# Side chain substitutions in a minibinder against a TIGR04076 family protein

The target was a bacterial TIGR04076 family protein: MSRRPKIKITITDRRGKMGCHRGHHVGEVFDFDEDRGKICPMAMHCAFPYIDILRYGGTIPGQEKGKAEFCCSDADTIMVFEAEIVEQ

The starting binder was a 92-residue minibinder: SKQMLIDALNDRHDDIVEVGNYHLKETEEKGKELKPENVIRDLSYLQLMITFLLQKTSIHSSMDPEVKLSEERIKKLNDLYDEQAKVIKKLQ

Predicted complex (target, then binder):
Amino acid sequence: MSRRPKIKITITDRRGKMGCHRGHHVGEVFDFDEDRGKICPMAMHCAFPYIDILRYGGTIPGQEKGKAEFCCSDADTIMVFEAEIVEQ
Amino acid sequence: SKQMLIDALNDRHDDIVEVGNYHLKETEEKGKELKPENVIRDLSYLQLMITFLLQKTSIHSSMDPEVKLSEERIKKLNDLYDEQAKVIKKLQ
């Protein structure tokens, strides 16, 4: 596996009351390398530790290998993401 | 290893530069269609990403001068930060 595996990020849920200020919605899919600029900066800032875990071969306790779930830091929206290593 | 630390710094640099460039381009292209408070919030978060990376490379280099971002990469981060600051000032 390369040092920079292909990572897919999917928006899986919204748990807050307000819509996202950038217009994100459940079901959107991003390729991390090509699309990371399209993702809300608040969410991307929260994502980086999880991207590092996946990118460098780690596993998040309680989650499937190659997957990481996280949410954005917007308390009004609470958009939920799943990052996943994609096999090629 | 030392090389793994350098690679991690370089990988995050590339992540932050791409995200930062995307949002500066978006702000230029969409202009008045964007709400000022949302642009300020987004660019401020991007500036935080830059600040944390600059702090990280400084800490690493204080312990081992070979573990650092290159001068070229640091200049790119500072230039990006400064461009973001200019946009934020125009919107305030």

The site on the target was largely helical. Target residues P41, M42, M44, H45 and F48 formed a mostly nonpolar surface, bordered by polar and charged residues that included R4, H21, R22, R36, D52 and R55. The binder met this site with its first two helices.

All structures and effects described here came from a structure prediction model, and real binding may differ. Each mutant was compared with the parent sequence, meaning the best design up to that point.

## D15Y

The D15Y mutant was predicted to bind worse than the parent sequence. In helix 1, binder D15 had formed salt bridges with target R36 and R55 while resting against F32 and F48. Tyrosine kept the nonpolar contacts and reached target M44, but lost the salt bridges. The added surface probably could not repay the loss of a negative charge between arginines, and D15 was retained.

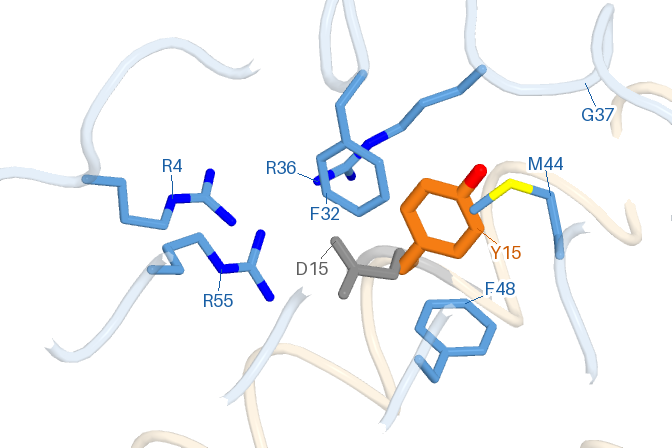
Binder mutation D15Y, with the old side chain in gray, the new one in orange and target residues, including F32, R36, M44, F48 and R55, in blue. Here and below, any dashes link polar atoms that lie close in one sampled model; the discussion ignores those that don't recur across predictions.

## R12V, R41H and F52M

Combining R12V in helix 1 with R41H and F52M in helix 2 made predicted binding far weaker. In the parent sequence, binder R12 paired with target D52, binder R41 lay against target H21 and M42, and binder F52 touched target H45. The mutant could not be placed reliably on the target, so there were no new contacts to interpret. The loss could not be assigned to any one mutation, and all were dropped.

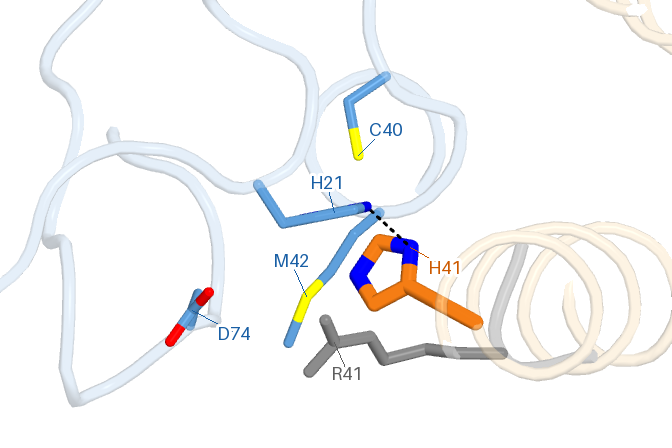
Binder mutation R41H with target H21, C40, M42 and D74.

## H23N

H23N, in helix 1, was expected to enhance affinity. The histidine had hydrogen bonded to the backbone of target G37 and leaned on P41. Asparagine gave up the proline contact, kept the backbone bond and added a hydrogen bond to target R22. Its compact amide can donate and accept hydrogen bonds at once, which may suit this polar edge of the site. This mutant became the parent sequence.

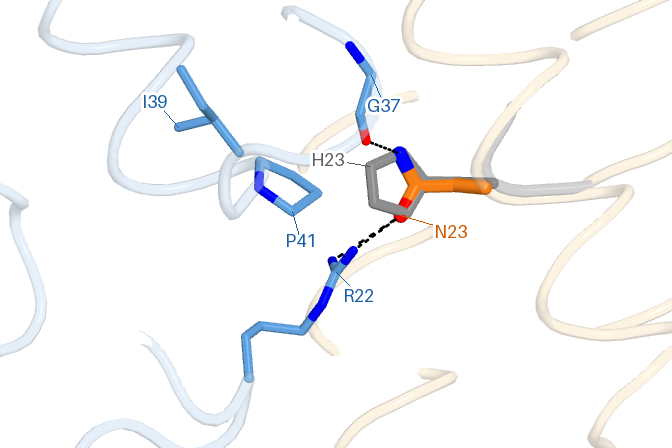
Binder mutation H23N with target R22, G37, I39 and P41.

## F52E

With F52E in helix 2, the binder scored above the parent sequence. Phenylalanine had offered target H45 only a surface to rest against, whereas glutamate both touched the histidine and hydrogen bonded to it. A hydrogen bond between binder Y45 and target S73 disappeared, but giving H45 a polar partner apparently mattered more. F52E was carried forward alongside H23N.

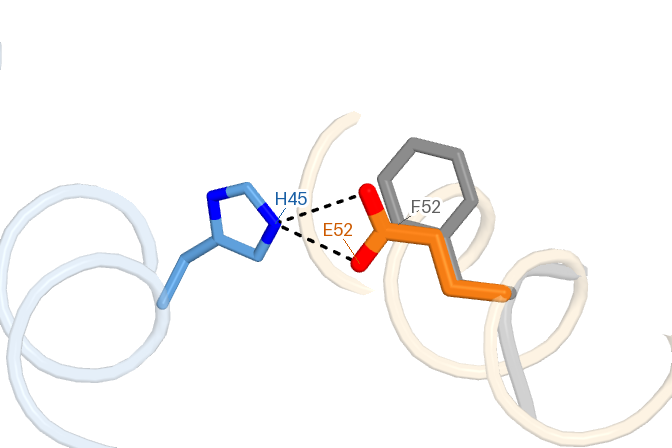
Binder mutation F52E with target H45.

## E52L

Changing the same position again, with E52L, was expected to reduce affinity. Leucine cannot hydrogen bond through its side chain, and it only grazed target H45. Binder Y45 and L48 also lost their contacts with target P41 and H45, respectively, although binder D11 gained a salt bridge to target R55. Both nonpolar residues, leucine and phenylalanine, thus scored below glutamate, suggesting that the hydrogen bond was the useful feature. E52 stayed.

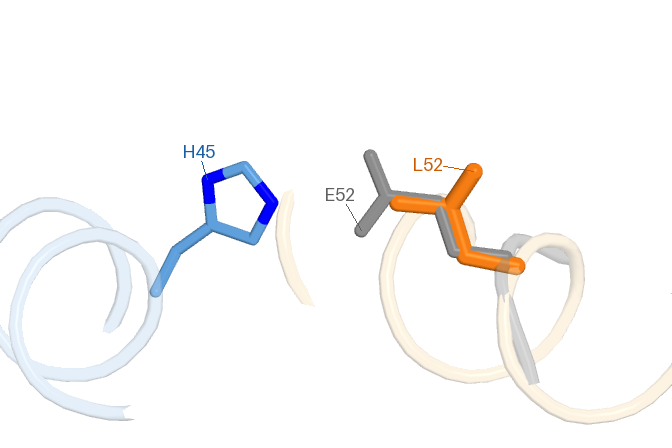
Binder mutation E52L with target H45.

## L46Q

Predicted binding was weaker for L46Q, in helix 2. Leucine and glutamine both sat against target P41, so the contacts alone did not explain the result. One possibility is that a polar amide paid a cost for shedding water beside the nonpolar proline ring. The mutation was not kept.

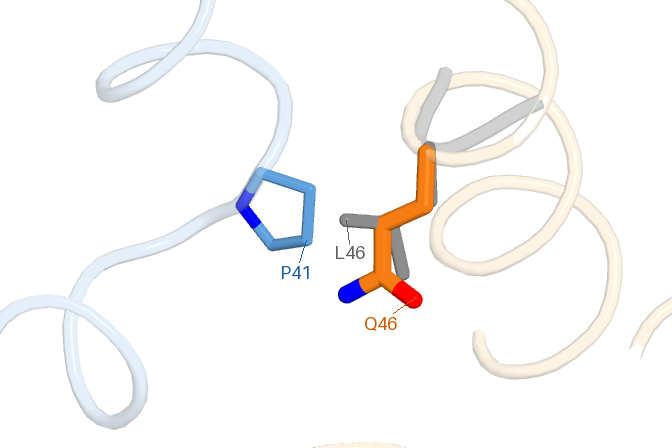
Binder mutation L46Q with target P41.

## E26R, Y45T and L46I

The mutant carrying E26R in helix 1 with Y45T and L46I in helix 2 was predicted to bind better. At binder position 45, the smaller threonine still met target P41 and H45 but no longer reached M42. Isoleucine at position 46 preserved the nonpolar contact with target P41. At position 26, a salt bridge to target R22 gave way to an arginine lying against that same residue, bringing like charges together. Binder E52 also lost its close packing with target H45, though their hydrogen bond remained.

These contacts offered no clear reason for the gain, and no mutation was tested alone to earn the credit. All three entered the parent sequence.

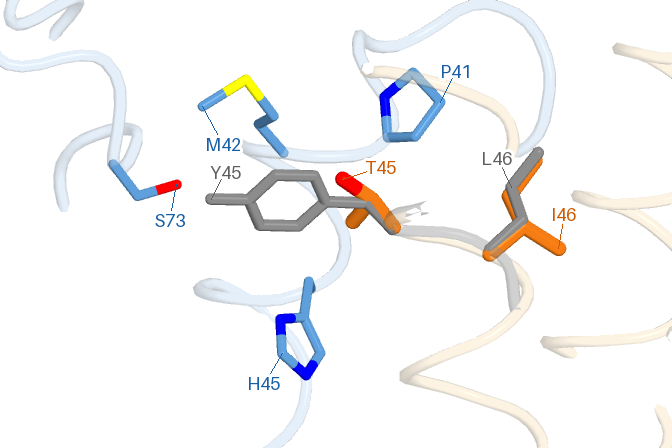
Binder mutations Y45T and L46I with target P41, M42, H45 and S73.

## L48F

L48F, in helix 2, left predicted binding about the same. Either side chain rested on target H45, and the mutant added a hydrogen bond between binder R41 and target H21. The larger ring found no new partner, which may explain why it offered no advantage. The parent sequence kept leucine.

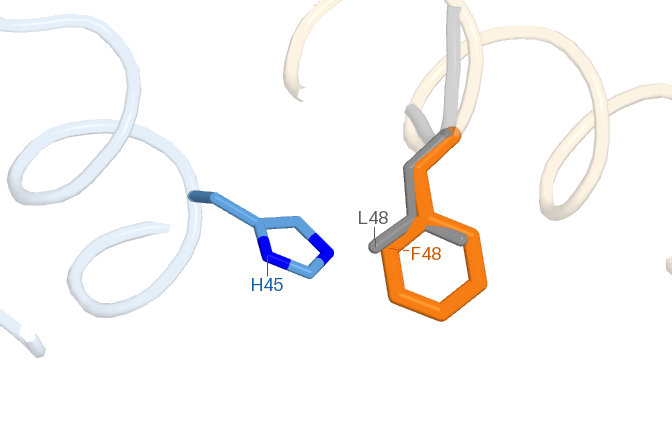
Binder mutation L48F with target H45.

## R41I

The R41I mutant scored far below the parent sequence. From helix 2, binder R41 had lain along target M42 and formed a salt bridge with D74. With isoleucine there, the model gave no dependable arrangement of the complex. A short, branched, neutral side chain supplies neither the reach nor the charge of arginine, a plausible cause of the loss. The earlier mutant containing R41H fitted this reading, although it carried other changes. R41 was retained.

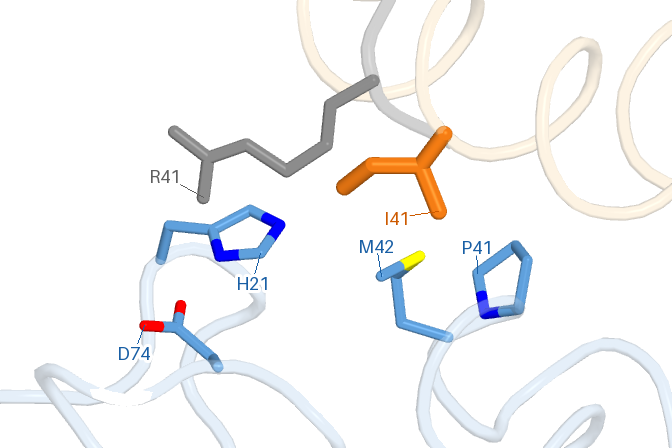
Binder mutation R41I with target H21, P41, M42 and D74.

## D15E

D15E, in helix 1, was predicted to bind worse. Glutamate kept the salt bridge to target R55, but touched R36 without pairing with it and lost contact with F48. Binder E18 paired with target R36 instead. Nearby, binder M4 gained contact with target Y56 while binder A8 and D11 lost their interactions with it, and binder R12 lost its hydrogen bond to the backbone of target F48.

Since the charge was unchanged, the extra methylene group probably disturbed how the helix sat. Together with D15Y, this suggested that both charge and length mattered, and aspartate stayed.

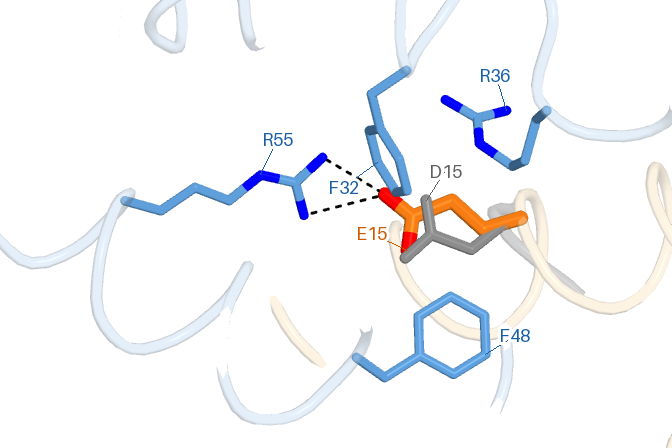
Binder mutation D15E with target F32, R36, F48 and R55.

## N38Y

With N38Y in helix 2, the binder scored about level with the parent sequence. Tyrosine touched target H21 as asparagine had, while binder D42 lost its packing against that histidine. This position at the rim seemed to tolerate a bigger side chain without benefiting from it, and the mutation was not adopted.

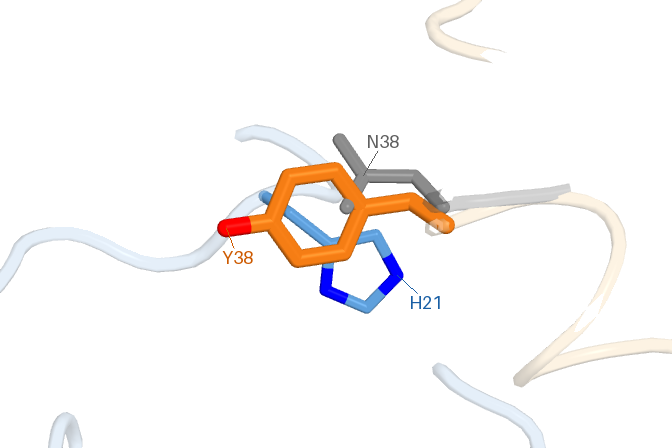
Binder mutation N38Y with target H21.

## D11E

D11E, in helix 1, was expected to have little effect on affinity. Glutamate preserved the salt bridge to target R4 and the hydrogen bond to Y56. It also lay more closely against target R4, which gained a salt bridge from binder D7. Unlike position 15, this position accepted either acid, perhaps because its arginine partner sat in a loop that could adjust. D11 remained.

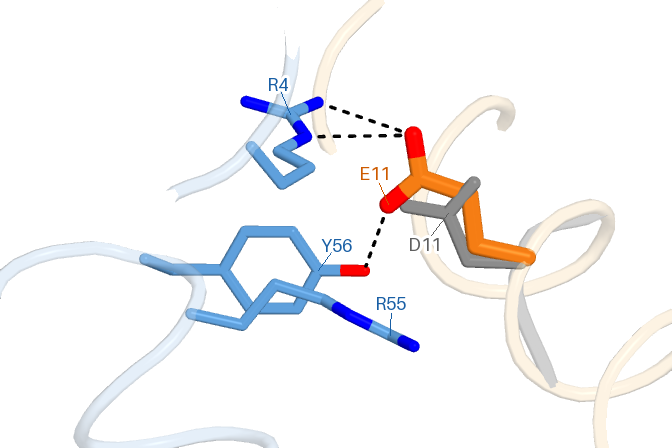
Binder mutation D11E with target R4, R55 and Y56.

## D42E

Predicted binding was essentially unchanged by D42E, in helix 2. Both acids hydrogen bonded to target H21, paired with R22 and touched P41. Glutamate lost the packing against H21, while binder N23 and T45 gained contacts with target P41 and M42, respectively. The carboxylate apparently did the same job at either length, and the parent sequence was left as it was.

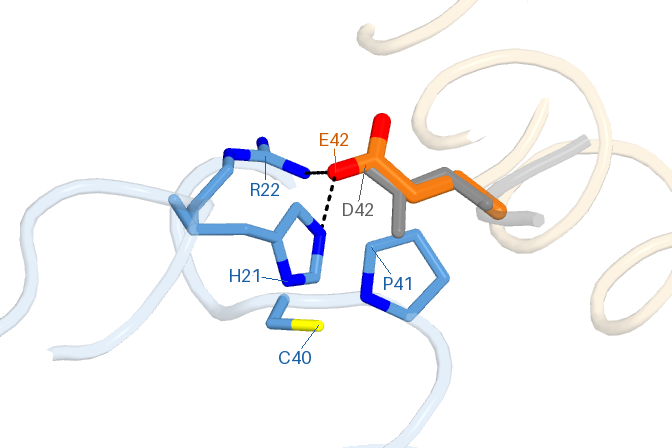
Binder mutation D42E with target H21, R22, C40 and P41.

## E18D, V19I and K86A

A mutant with E18D and V19I in helix 1 and K86A in helix 3 was predicted to bind about as well as the parent sequence. Binder D18 added a salt bridge to target R36. Isoleucine at position 19 kept valine's contact with target R36 and extended to M44 and F48, while binder D15 lost its own contact with target F48. Position 86 had no persistent contact with the target in either form. Gains and losses may have offset each other, or each may have been small, and none of the mutations was kept.

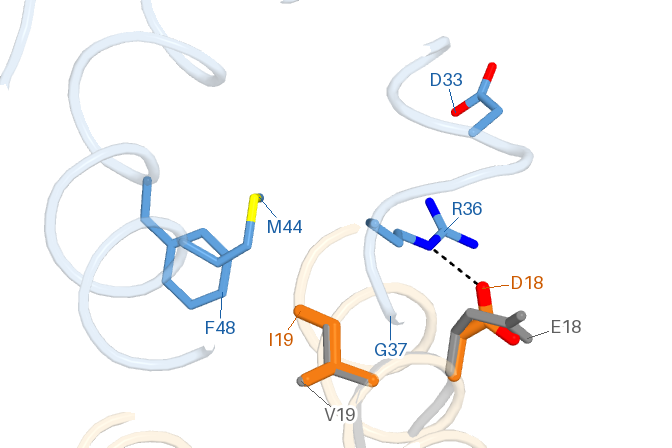
Binder mutations V19I and E18D with target D33, R36, G37, M44 and F48.

## E18D

On its own, E18D scored about the same as the parent sequence. Glutamate had rested against target R36, and aspartate again added a salt bridge to it. An extra ion pair need not strengthen predicted binding, and here it may have added little because that arginine already had a partner in binder D15. E18 was retained.

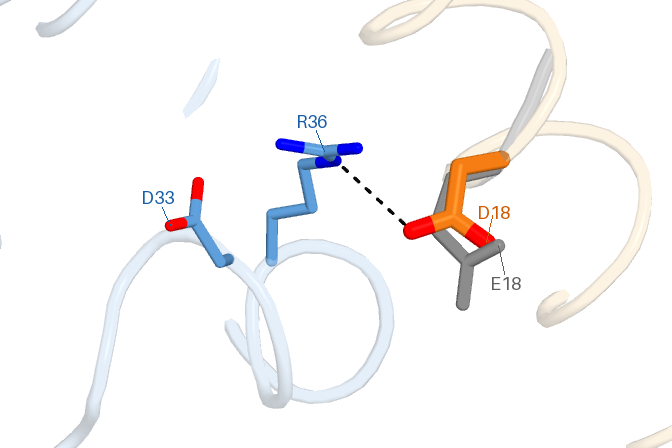
Binder mutation E18D with target D33 and R36.

## R12L

R12L, in helix 1, was expected to reduce affinity sharply. Despite lying near the positive charge of target R55, binder R12 had formed a salt bridge with target D52, rested on F48 and hydrogen bonded to the F48 backbone. Leucine kept only the nonpolar contact with F48. Binder M49 also lost contact with target M44, and new contacts from binder M4 and D15 did not compensate. The polar interactions of the arginine tip were the likeliest missing element, and R12 stayed.

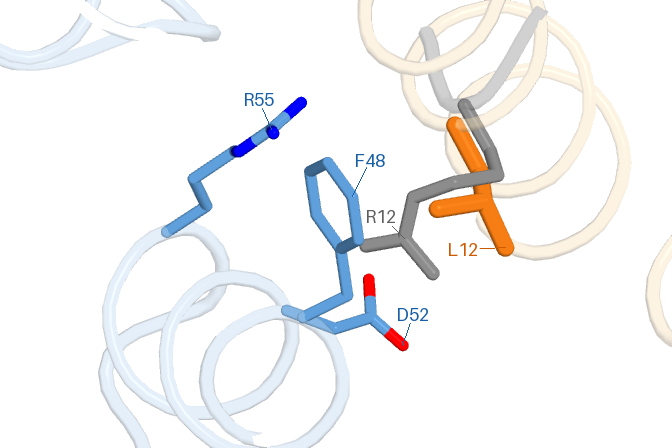
Binder mutation R12L with target F48, D52 and R55.

## D15W, Y22D and N23Y

Together, the helix 1 mutations D15W, Y22D and N23Y gave far weaker predicted binding. Like tyrosine before it, tryptophan at position 15 reached target M44 but gave up the salt bridges to R36 and R55. Binder Y22 had covered target G37 and K38, whereas aspartate made no lasting contact. Tyrosine at position 23 merely brushed target R22, losing the hydrogen bonds to R22 and G37.

Binder D11, R12 and I16 also lost interactions along the helix, although D11 gained a salt bridge to target R36. The loss of polar anchors probably contributed, but the share of each mutation was unknown. None was carried forward.

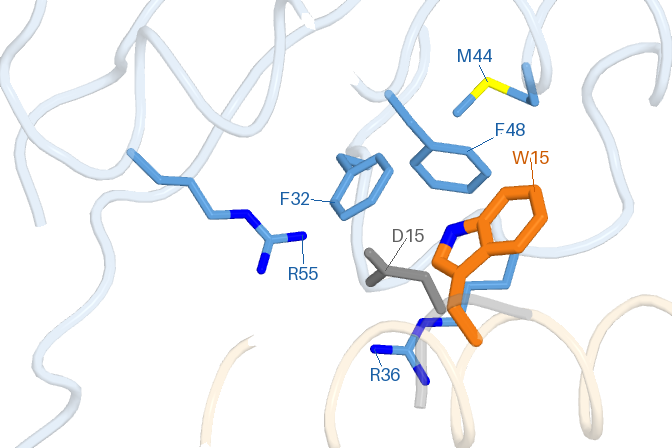
Binder mutation D15W with target F32, R36, M44, F48 and R55.

## The resulting design

The best design carried H23N, E26R, Y45T, L46I and F52E. It was predicted to bind far better than the starting binder, and its interface was modelled with confidence.

Its sequence was: SKQMLIDALNDRHDDIVEVGNYNLKRTEEKGKELKPENVIRDLSTIQLMITELLQKTSIHSSMDPEVKLSEERIKKLNDLYDEQAKVIKKLQ

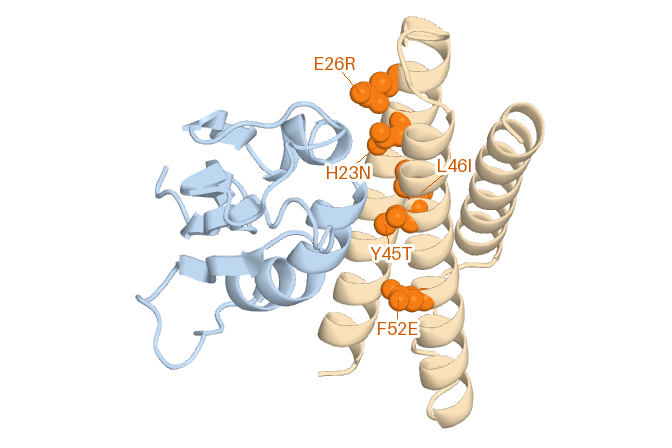
The whole final complex, with the target in pale blue, the binder in pale orange and the side chains that differ from the start as orange spheres.

## What this target wants from a binder

The predictions favored a nonpolar center surrounded by well-placed polar side chains. The clearest anchors were binder R12, against target D52 and F48, and binder R41, against target M42 and D74. Binder position 15 did best with a short acid, aspartate, between target R36 and R55. Asparagine was favored at position 23 for hydrogen bonds to target R22 and G37, and glutamate at position 52 for one to target H45.

In the center, binder I16 and M49 covered target F48 and its surroundings, although neither was varied, and position 46 favored a nonpolar side chain against target P41. Binder R26, T45 and I46 were supported only as a set. Binder positions 11, 18 and 42 accepted either acid, while aromatic residues at 38 and 48 brought no predicted gain.

The predictions argued against replacing either anchoring arginine with an aliphatic residue, lengthening D15 or making it aromatic, placing a polar amide at position 46, or making position 52 nonpolar.